A lone tryptophan sits in a helix of the target, a bacterial ATPase, just beyond a proline-rich loop. A 64-residue minibinder with two main helices was varied against this protein, and each mutant was compared with the best design so far. Every structure and effect described here was computed, and none was measured.

Target sequence: MTIAIPIAEGRLAQHFGHCAQFAIISVDPDTKEILARTDVDAPPHQPGLLPQWLAVQGVTTVIAGGMGQRAQDIFHSEGIATLIGAPADTPERLVAAHLAGTLKLGDNVCDH

Starting binder: SQEEEEDYPWLTEEQLLRIFRQLLRVYLRRRRQAAGSAAAERFDRRFMRLLRFLMAQMRRARAQ

Structure prediction before any mutation:
Amino acid sequence: MTIAIPIAEGRLAQHFGHCAQFAIISVDPDTKEILARTDVDAPPHQPGLLPQWLAVQGVTTVIAGGMGQRAQDIFHSEGIATLIGAPADTPERLVAAHLAGTLKLGDNVCDH
Amino acid sequence: SQEEEEDYPWLTEEQLLRIFRQLLRVYLRRRRQAAGSAAAERFDRRFMRLLRFLMAQMRRARAQ
Repeated sequence: MTIAIPIAEGRLAQHFGHCAQFAIISVDPDTKEILARTDVDAPPHQPGLLPQWLAVQGVTTVIAGGMGQRAQDIFHSEGIATLIGAPADTPERLVAAHLAGTLKLGDNVCDH
Repeated sequence: SQEEEEDYPWLTEEQLLRIFRQLLRVYLRRRRQAAGSAAAERFDRRFMRLLRFLMAQMRRARAQ
């Protein structure tokens, strides 16, 4: 299981498409243990680039504060789960909460 | 919305080449790991789709 989280200043960046880096977190599917974290520089913002870039990285899940419909559609076409409306927290806490079933999701900050 | 449909700045050739180098490294690693499995076709399809996207961006950058 590979989870991508857009980050700014050590925490989830509010908007999926406007971040300098992604935290790429590998999780053991059996133990639910975080195996590794690699922070990768995001490519420049371009419609359609980031979802495909993350798909090539082998990402299975994205946790974001906000995400536009185009990006959601691309992820879903690749079988990648999206968790939208996540609070601004550290990548490790967000992943841990998700694996524990306690991650609370709010509104998509890109809607309305 | 925060993810507006406005025109984003065009990518420069330098930016596109940097993205391509990173993409190639990741793809080759993932493809090697998936050798002999159904996942191999999925990675090839994803890579080719992204490569076509980057080539289109490169053509636009050179035309500008």

The first mutant, L11M, changed a leucine in the binder's N-terminal loop. The starting design could not be placed reliably on the target, so none of its residues had assignable contacts. The predicted outcome was no change in affinity. Exchanging one hydrophobic side chain for a more flexible one left the placement uncertain.

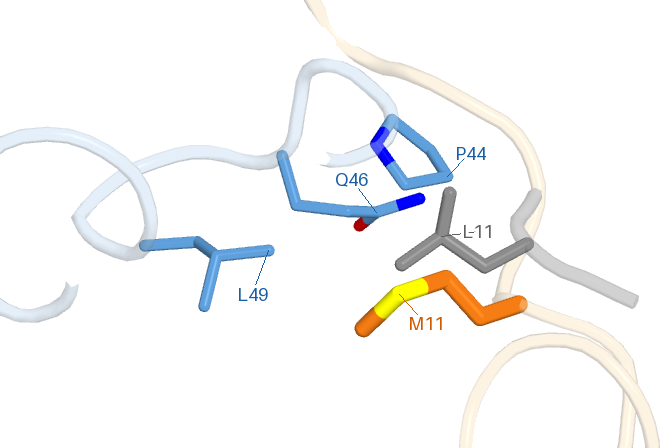
L11M is shown with the old side chain in gray, the new one in orange, and target Pro44, Gln46 and Leu49 in blue. Here and below, any dashes link polar atoms that lie close in one sampled model; some don't hold up in repeat predictions, and the text doesn't count them.

Q2Y put an aromatic ring in place of a glutamine near the binder's N terminus. The substitution was predicted to be neutral for binding, and the extra surface brought no defined pose.

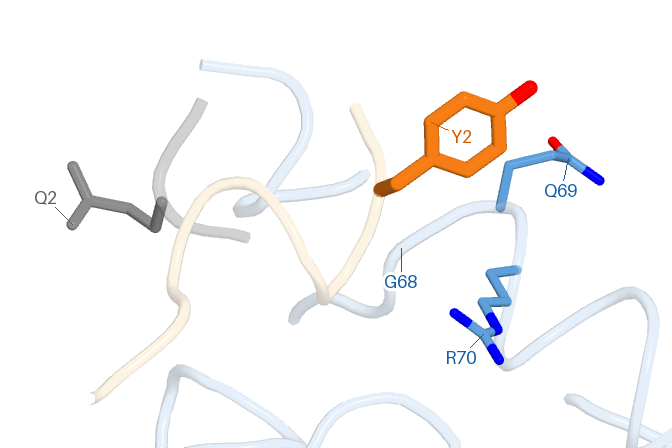
Q2Y is shown near target Gly68, Gln69 and Arg70, with the old binder laid onto the new pose.

Q22Y made the same exchange in the binder's first helix. This mutant was expected to bind the target as before, and no partner could be assigned to the tyrosine.

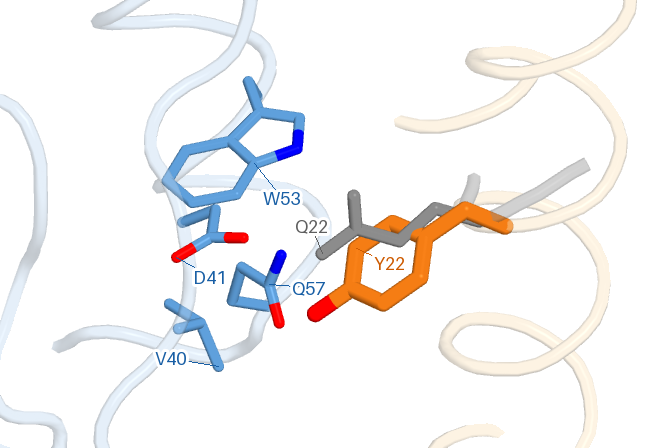
Q22Y is shown with target Val40, Asp41, Trp53 and Gln57.

L11Y/L23F/R46L placed aromatic rings in the binder's loop and first helix and removed a positive charge from its second helix. A loss of affinity was predicted. With the complex still undefined, the loss could not be traced to any one substitution.

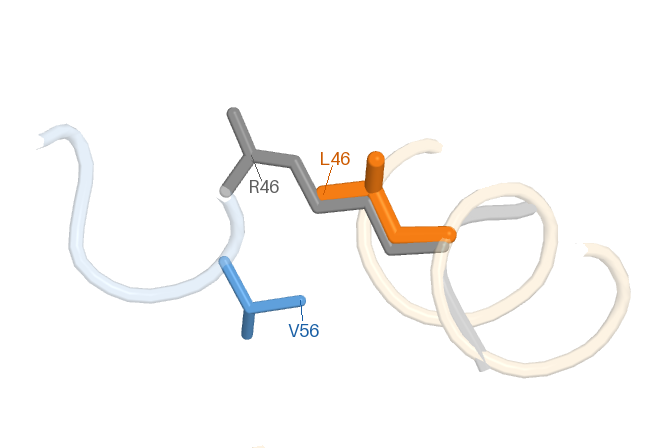
R46L is shown near target Val56, with the old binder laid onto the new pose.

R46K changed the same second-helix arginine while preserving its charge. It was modelled as neutral for binding. The lysine rested against target Ala55, but this contact brought no evident advantage, and the arginine was kept.

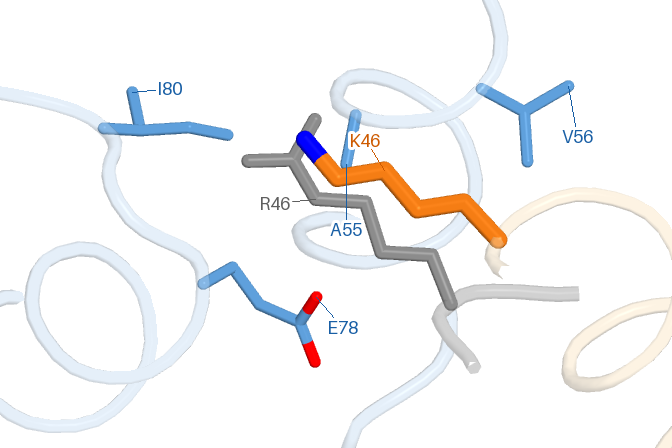
R46K is shown with target Ala55, Val56, Glu78 and Ile80.

Q2A trimmed the side chain of binder Gln2 to a methyl group. The binder was predicted to bind about as readily as before. Since neither tyrosine nor alanine mattered here, the position probably contributed little in this background.

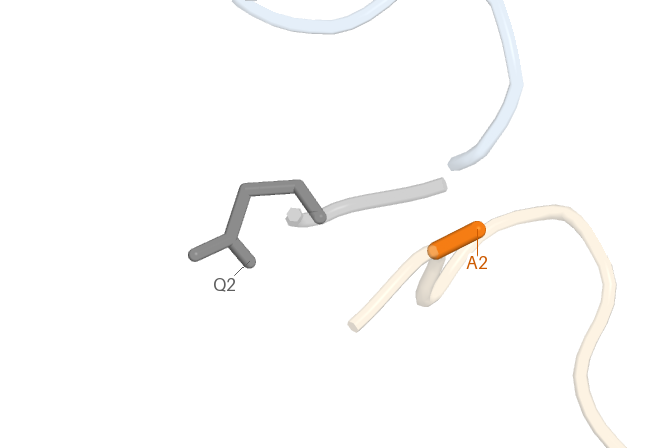
Q2A is shown with the old binder laid onto the new pose and no target residue close enough to draw.

R46H/L50N/L54W altered the binder's second helix, replacing the arginine with histidine, one leucine with a polar amide and another with a bulky ring. The predicted outcome was weaker affinity, again without a dependable pose. Residues spaced four apart lie along one side of a helix, so the substitutions may together have spoiled a useful face.

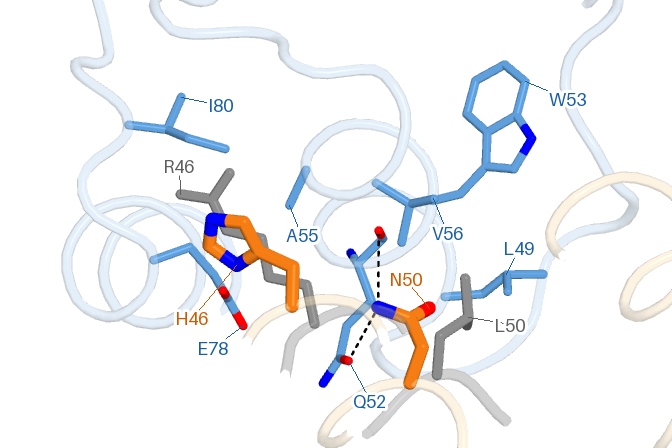
R46H and L50N are shown with target Leu49, Gln52, Trp53, Ala55, Val56, Glu78 and Ile80.

Q57E added a negative charge late in the binder's second helix, with little change of shape. It was computed to be neutral for binding, and the binder's position remained unresolved.

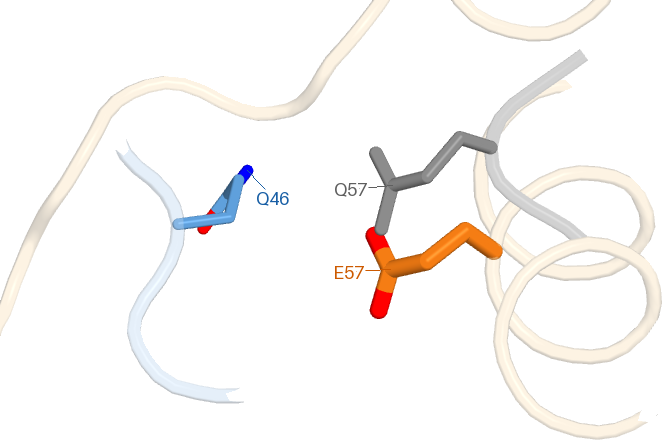
Q57E is shown with target Gln46.

Q2T/V26R/F53V combined a small change near the binder's N terminus with a new charge in the first helix and the removal of a ring from the second. This mutant was expected to bind less readily. Lost hydrophobic surface was a plausible cause, although there were no trustworthy contacts to confirm it.

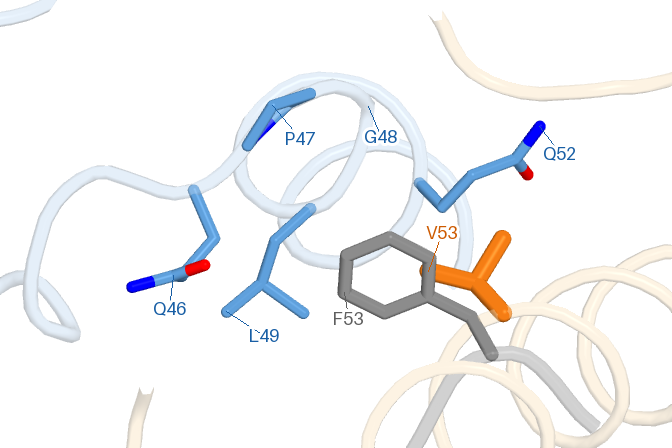
F53V is shown with target Gln46, Pro47, Gly48, Leu49 and Gln52.

E3K reversed one charge in the acidic stretch that begins the binder. No change in affinity was predicted, and the lysine had no identifiable partner. The starting sequence remained the best design so far.

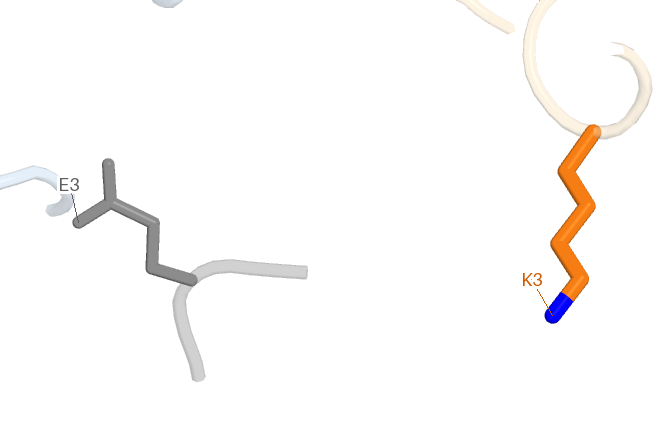
E3K is shown with the old binder laid onto the new pose and no target residue within drawing range.

L23S replaced a first-helix leucine, whose contacts were likewise unknown, with a small polar residue. It was predicted to be strongly favorable for binding and was carried forward. The binder now took a defined pose, in which Ser23 only grazed target Trp53 and Val56. Such light contact suggested that the benefit lay in removing bulk: leucine may have kept the helix from settling against the target. The earlier loss in the mutant containing L23F was consistent with this reading.

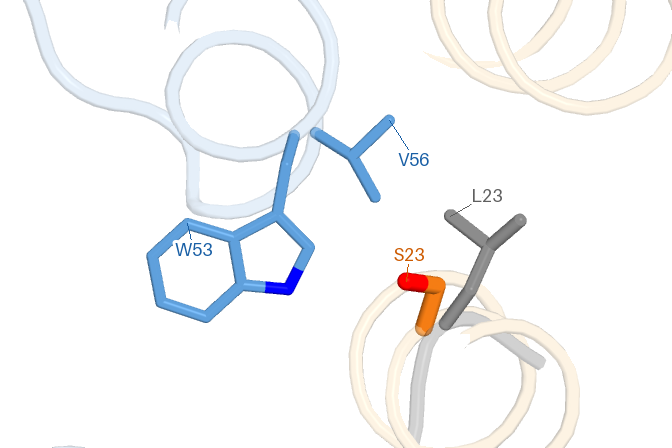
L23S is shown with target Trp53 and Val56.

A56R lengthened a residue in the binder's second helix that made no lasting contact with the target. The mutant was predicted to bind as before. The arginine also lacked a steady partner, probably because it lay at the margin of the interface.

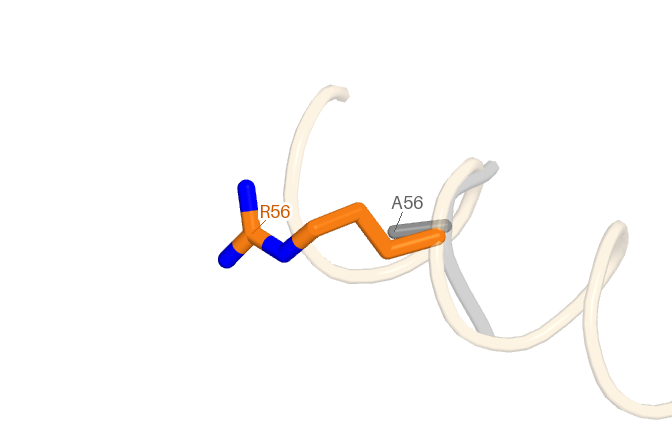
A56R is shown with no target residue close enough to draw.

W10P replaced a tryptophan in the binder's loop that merely brushed target Gln46. The predicted outcome was a gain of affinity, and this became the best design so far. Proline touched Gln46 just as lightly, but binder Gln22 now lay against target Trp53, and binder Phe47 against target Val56. Because proline restricts the backbone, it may have shaped the loop in a way that let both helices seat better.

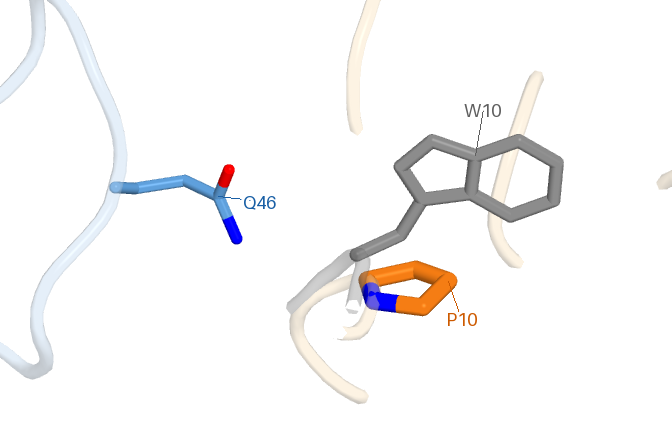
W10P is shown with target Gln46.

V26H changed a first-helix valine that leaned on target Gln57. It was modelled as neutral for binding and was not kept. Histidine preserved that contact, but binder Gln22 lost its hydrogen bond to target Gln57, while binder Phe47 and Leu50 parted from target Val56 and Trp53, respectively. The contacts did not explain why these losses cost so little.

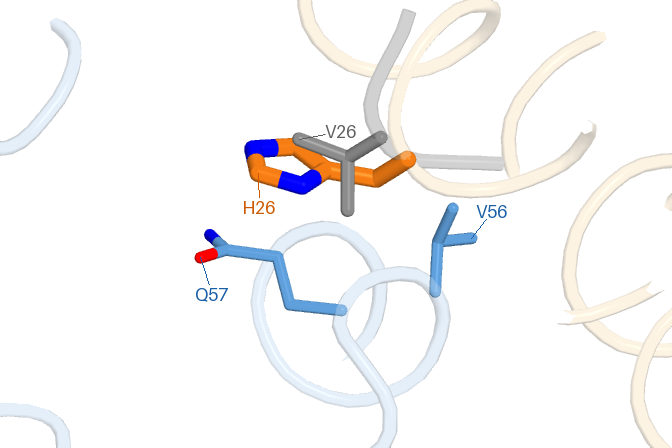
V26H is shown with target Val56 and Gln57.

Q15I put a branched hydrophobic residue where a first-helix glutamine had met target Pro44. The binder was expected to bind as readily as before, so the glutamine stayed. Isoleucine also met Pro44. Binder Glu3 gained a hydrogen bond to target His45, and binder Phe53 and Gln57 reached target Pro47 and Gln46, respectively. The two contacts gained with W10P disappeared, however, suggesting an even trade between the target's loop and its helix.

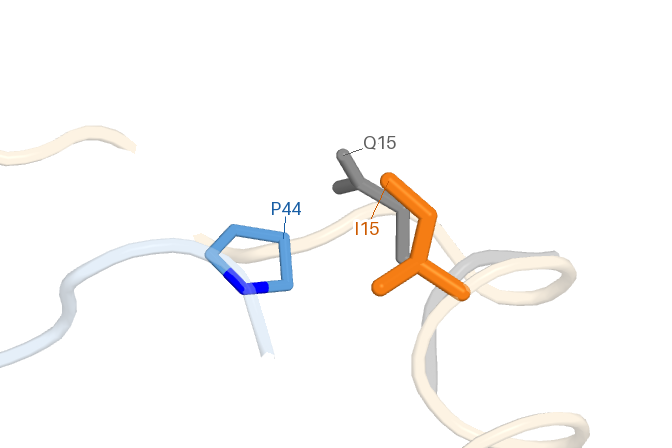
Q15I is shown with target Pro44.

L54D introduced a carboxylate at a second-helix leucine that lightly touched target Leu49. A loss of affinity was predicted. Aspartate made no persistent contact, and binder Phe47 lost its packing against target Val56. Aspartate is costly to bury and a poor helix former, so it may have unsettled this helix even though the leucine had little direct contact to lose.

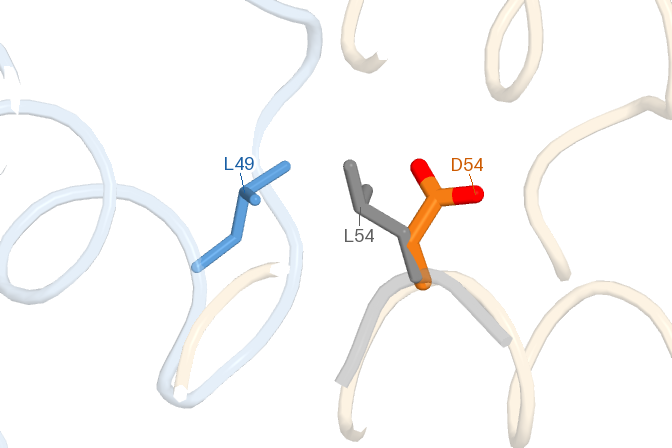
L54D is shown with target Leu49.

L11Y/R30L/A56R changed all three segments of the binder. Leu11 in the loop had packed against target Pro44 and Gln46, Arg30 in the first helix had hydrogen-bonded to the backbone of target Gln57, and Ala56 had no steady partner. The combination was predicted to be favorable for binding, and all three substitutions were carried forward.

Tyr11 kept the leucine's packing, extended it to target Leu49, and hydrogen-bonded to the backbone of Pro44 and Gln46. Binder Glu3 also engaged target His45 and Pro47. Leu30 only skimmed target Val56, Gln57 and Gly58, while Arg56 lay near the like charge of target Arg70. Binder Phe43 and Phe47 lost their contacts with target Gly58 and Val56, respectively. Tyrosine, offering both a ring and a hydroxyl, seemed well suited to a proline-rich loop with accessible backbone groups. Yet it was never tested alone and had appeared in an unfavorable combination before, so the gain could be credited only to the set.

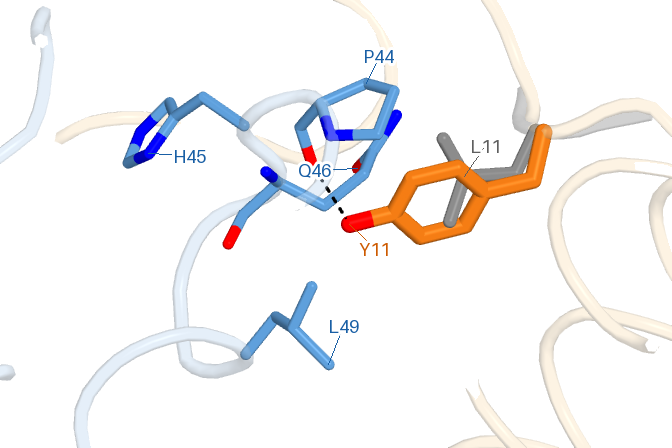
L11Y is shown with target Pro44, His45, Gln46 and Leu49.

Y8S removed a ring in the binder's loop that lay against target His45 and Pro47. The mutant was predicted to bind far less readily. Serine scarcely reached target Gln46 and Pro47, binder Glu3 lost its hold on His45 and Pro47, and binder Phe53 left target Gly48. Aromatic rings pack well against proline and histidine, and this one probably steadied the surrounding contacts too.

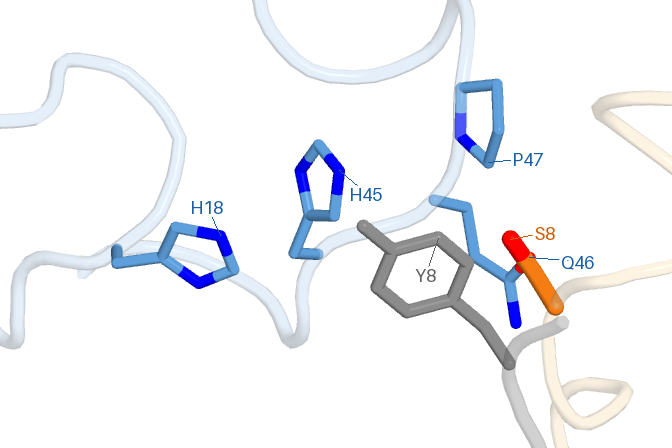
Y8S is shown with target His18, His45, Gln46 and Pro47.

E3F/I19E/F53H replaced three interface residues of the binder. Glu3 had hydrogen-bonded to target His45 and touched Pro47, Ile19 in the first helix had covered target Pro43, and Phe53 in the second had lain against target Gly48, Leu49 and Gln52. The predicted outcome was a large loss of affinity, and the binder could no longer be placed reliably. A lost hydrogen bond, a charge beside a nonpolar proline and a more polar ring could each have contributed, but their effects were not separated.

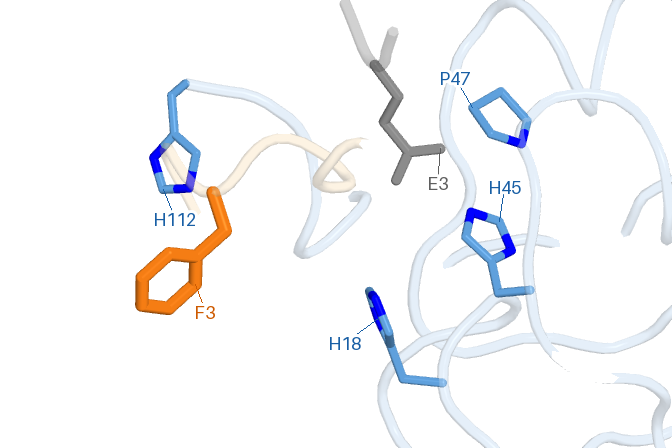
E3F is shown near target His18, His45, Pro47 and His112, with the mutant laid onto the earlier design's pose.

The best design overall carried W10P/L11Y/L23S/R30L/A56R. It was predicted to bind far better than the starting design, and its interface was modelled with confidence.

Final binder: SQEEEEDYPPYTEEQLLRIFRQSLRVYLRLRRQAAGSAAAERFDRRFMRLLRFLMRQMRRARAQ

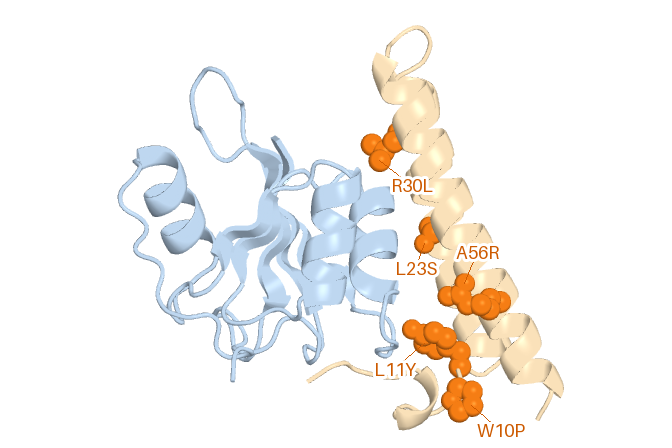
The final complex is shown with the target in pale blue, the binder in pale orange, and the side chains that differ from the start as orange spheres.

The predictions favored a binder that covered the target's Pro43 to Leu49 segment with aromatic and hydrophobic side chains. Binder Tyr8 lay on His45 and Pro47, Ile19 on Pro43, and Phe53 on Gly48, Leu49 and nearby Gln52. Hydrogen bonds completed this patch, running from binder Tyr11 to the target backbone, from Glu3 to target His45, and from the backbone of Pro9 to target Gln46.

Along the target's tryptophan-bearing helix, the favored design offered an amide at binder position 22, which hydrogen-bonded to Trp53 and Gln57, and a leucine at position 50, which packed against Gln52, Trp53 and Val56. Binder Val26 met target Gln57, although histidine was tolerated in its place. Binder Arg45, Arg46 and Arg49 formed salt bridges with target Glu78, making positive charge the natural match there. Two positions helped while making little contact, with a small serine preferred at 23 and proline at 10.

The predictions argued against leucine's bulk at binder position 23, loss of the ring at 8 and aspartate at 54. Less certainly, since the evidence came from combined substitutions, they also argued against polar replacements at 19 and 50 and against giving up the phenylalanine at 53.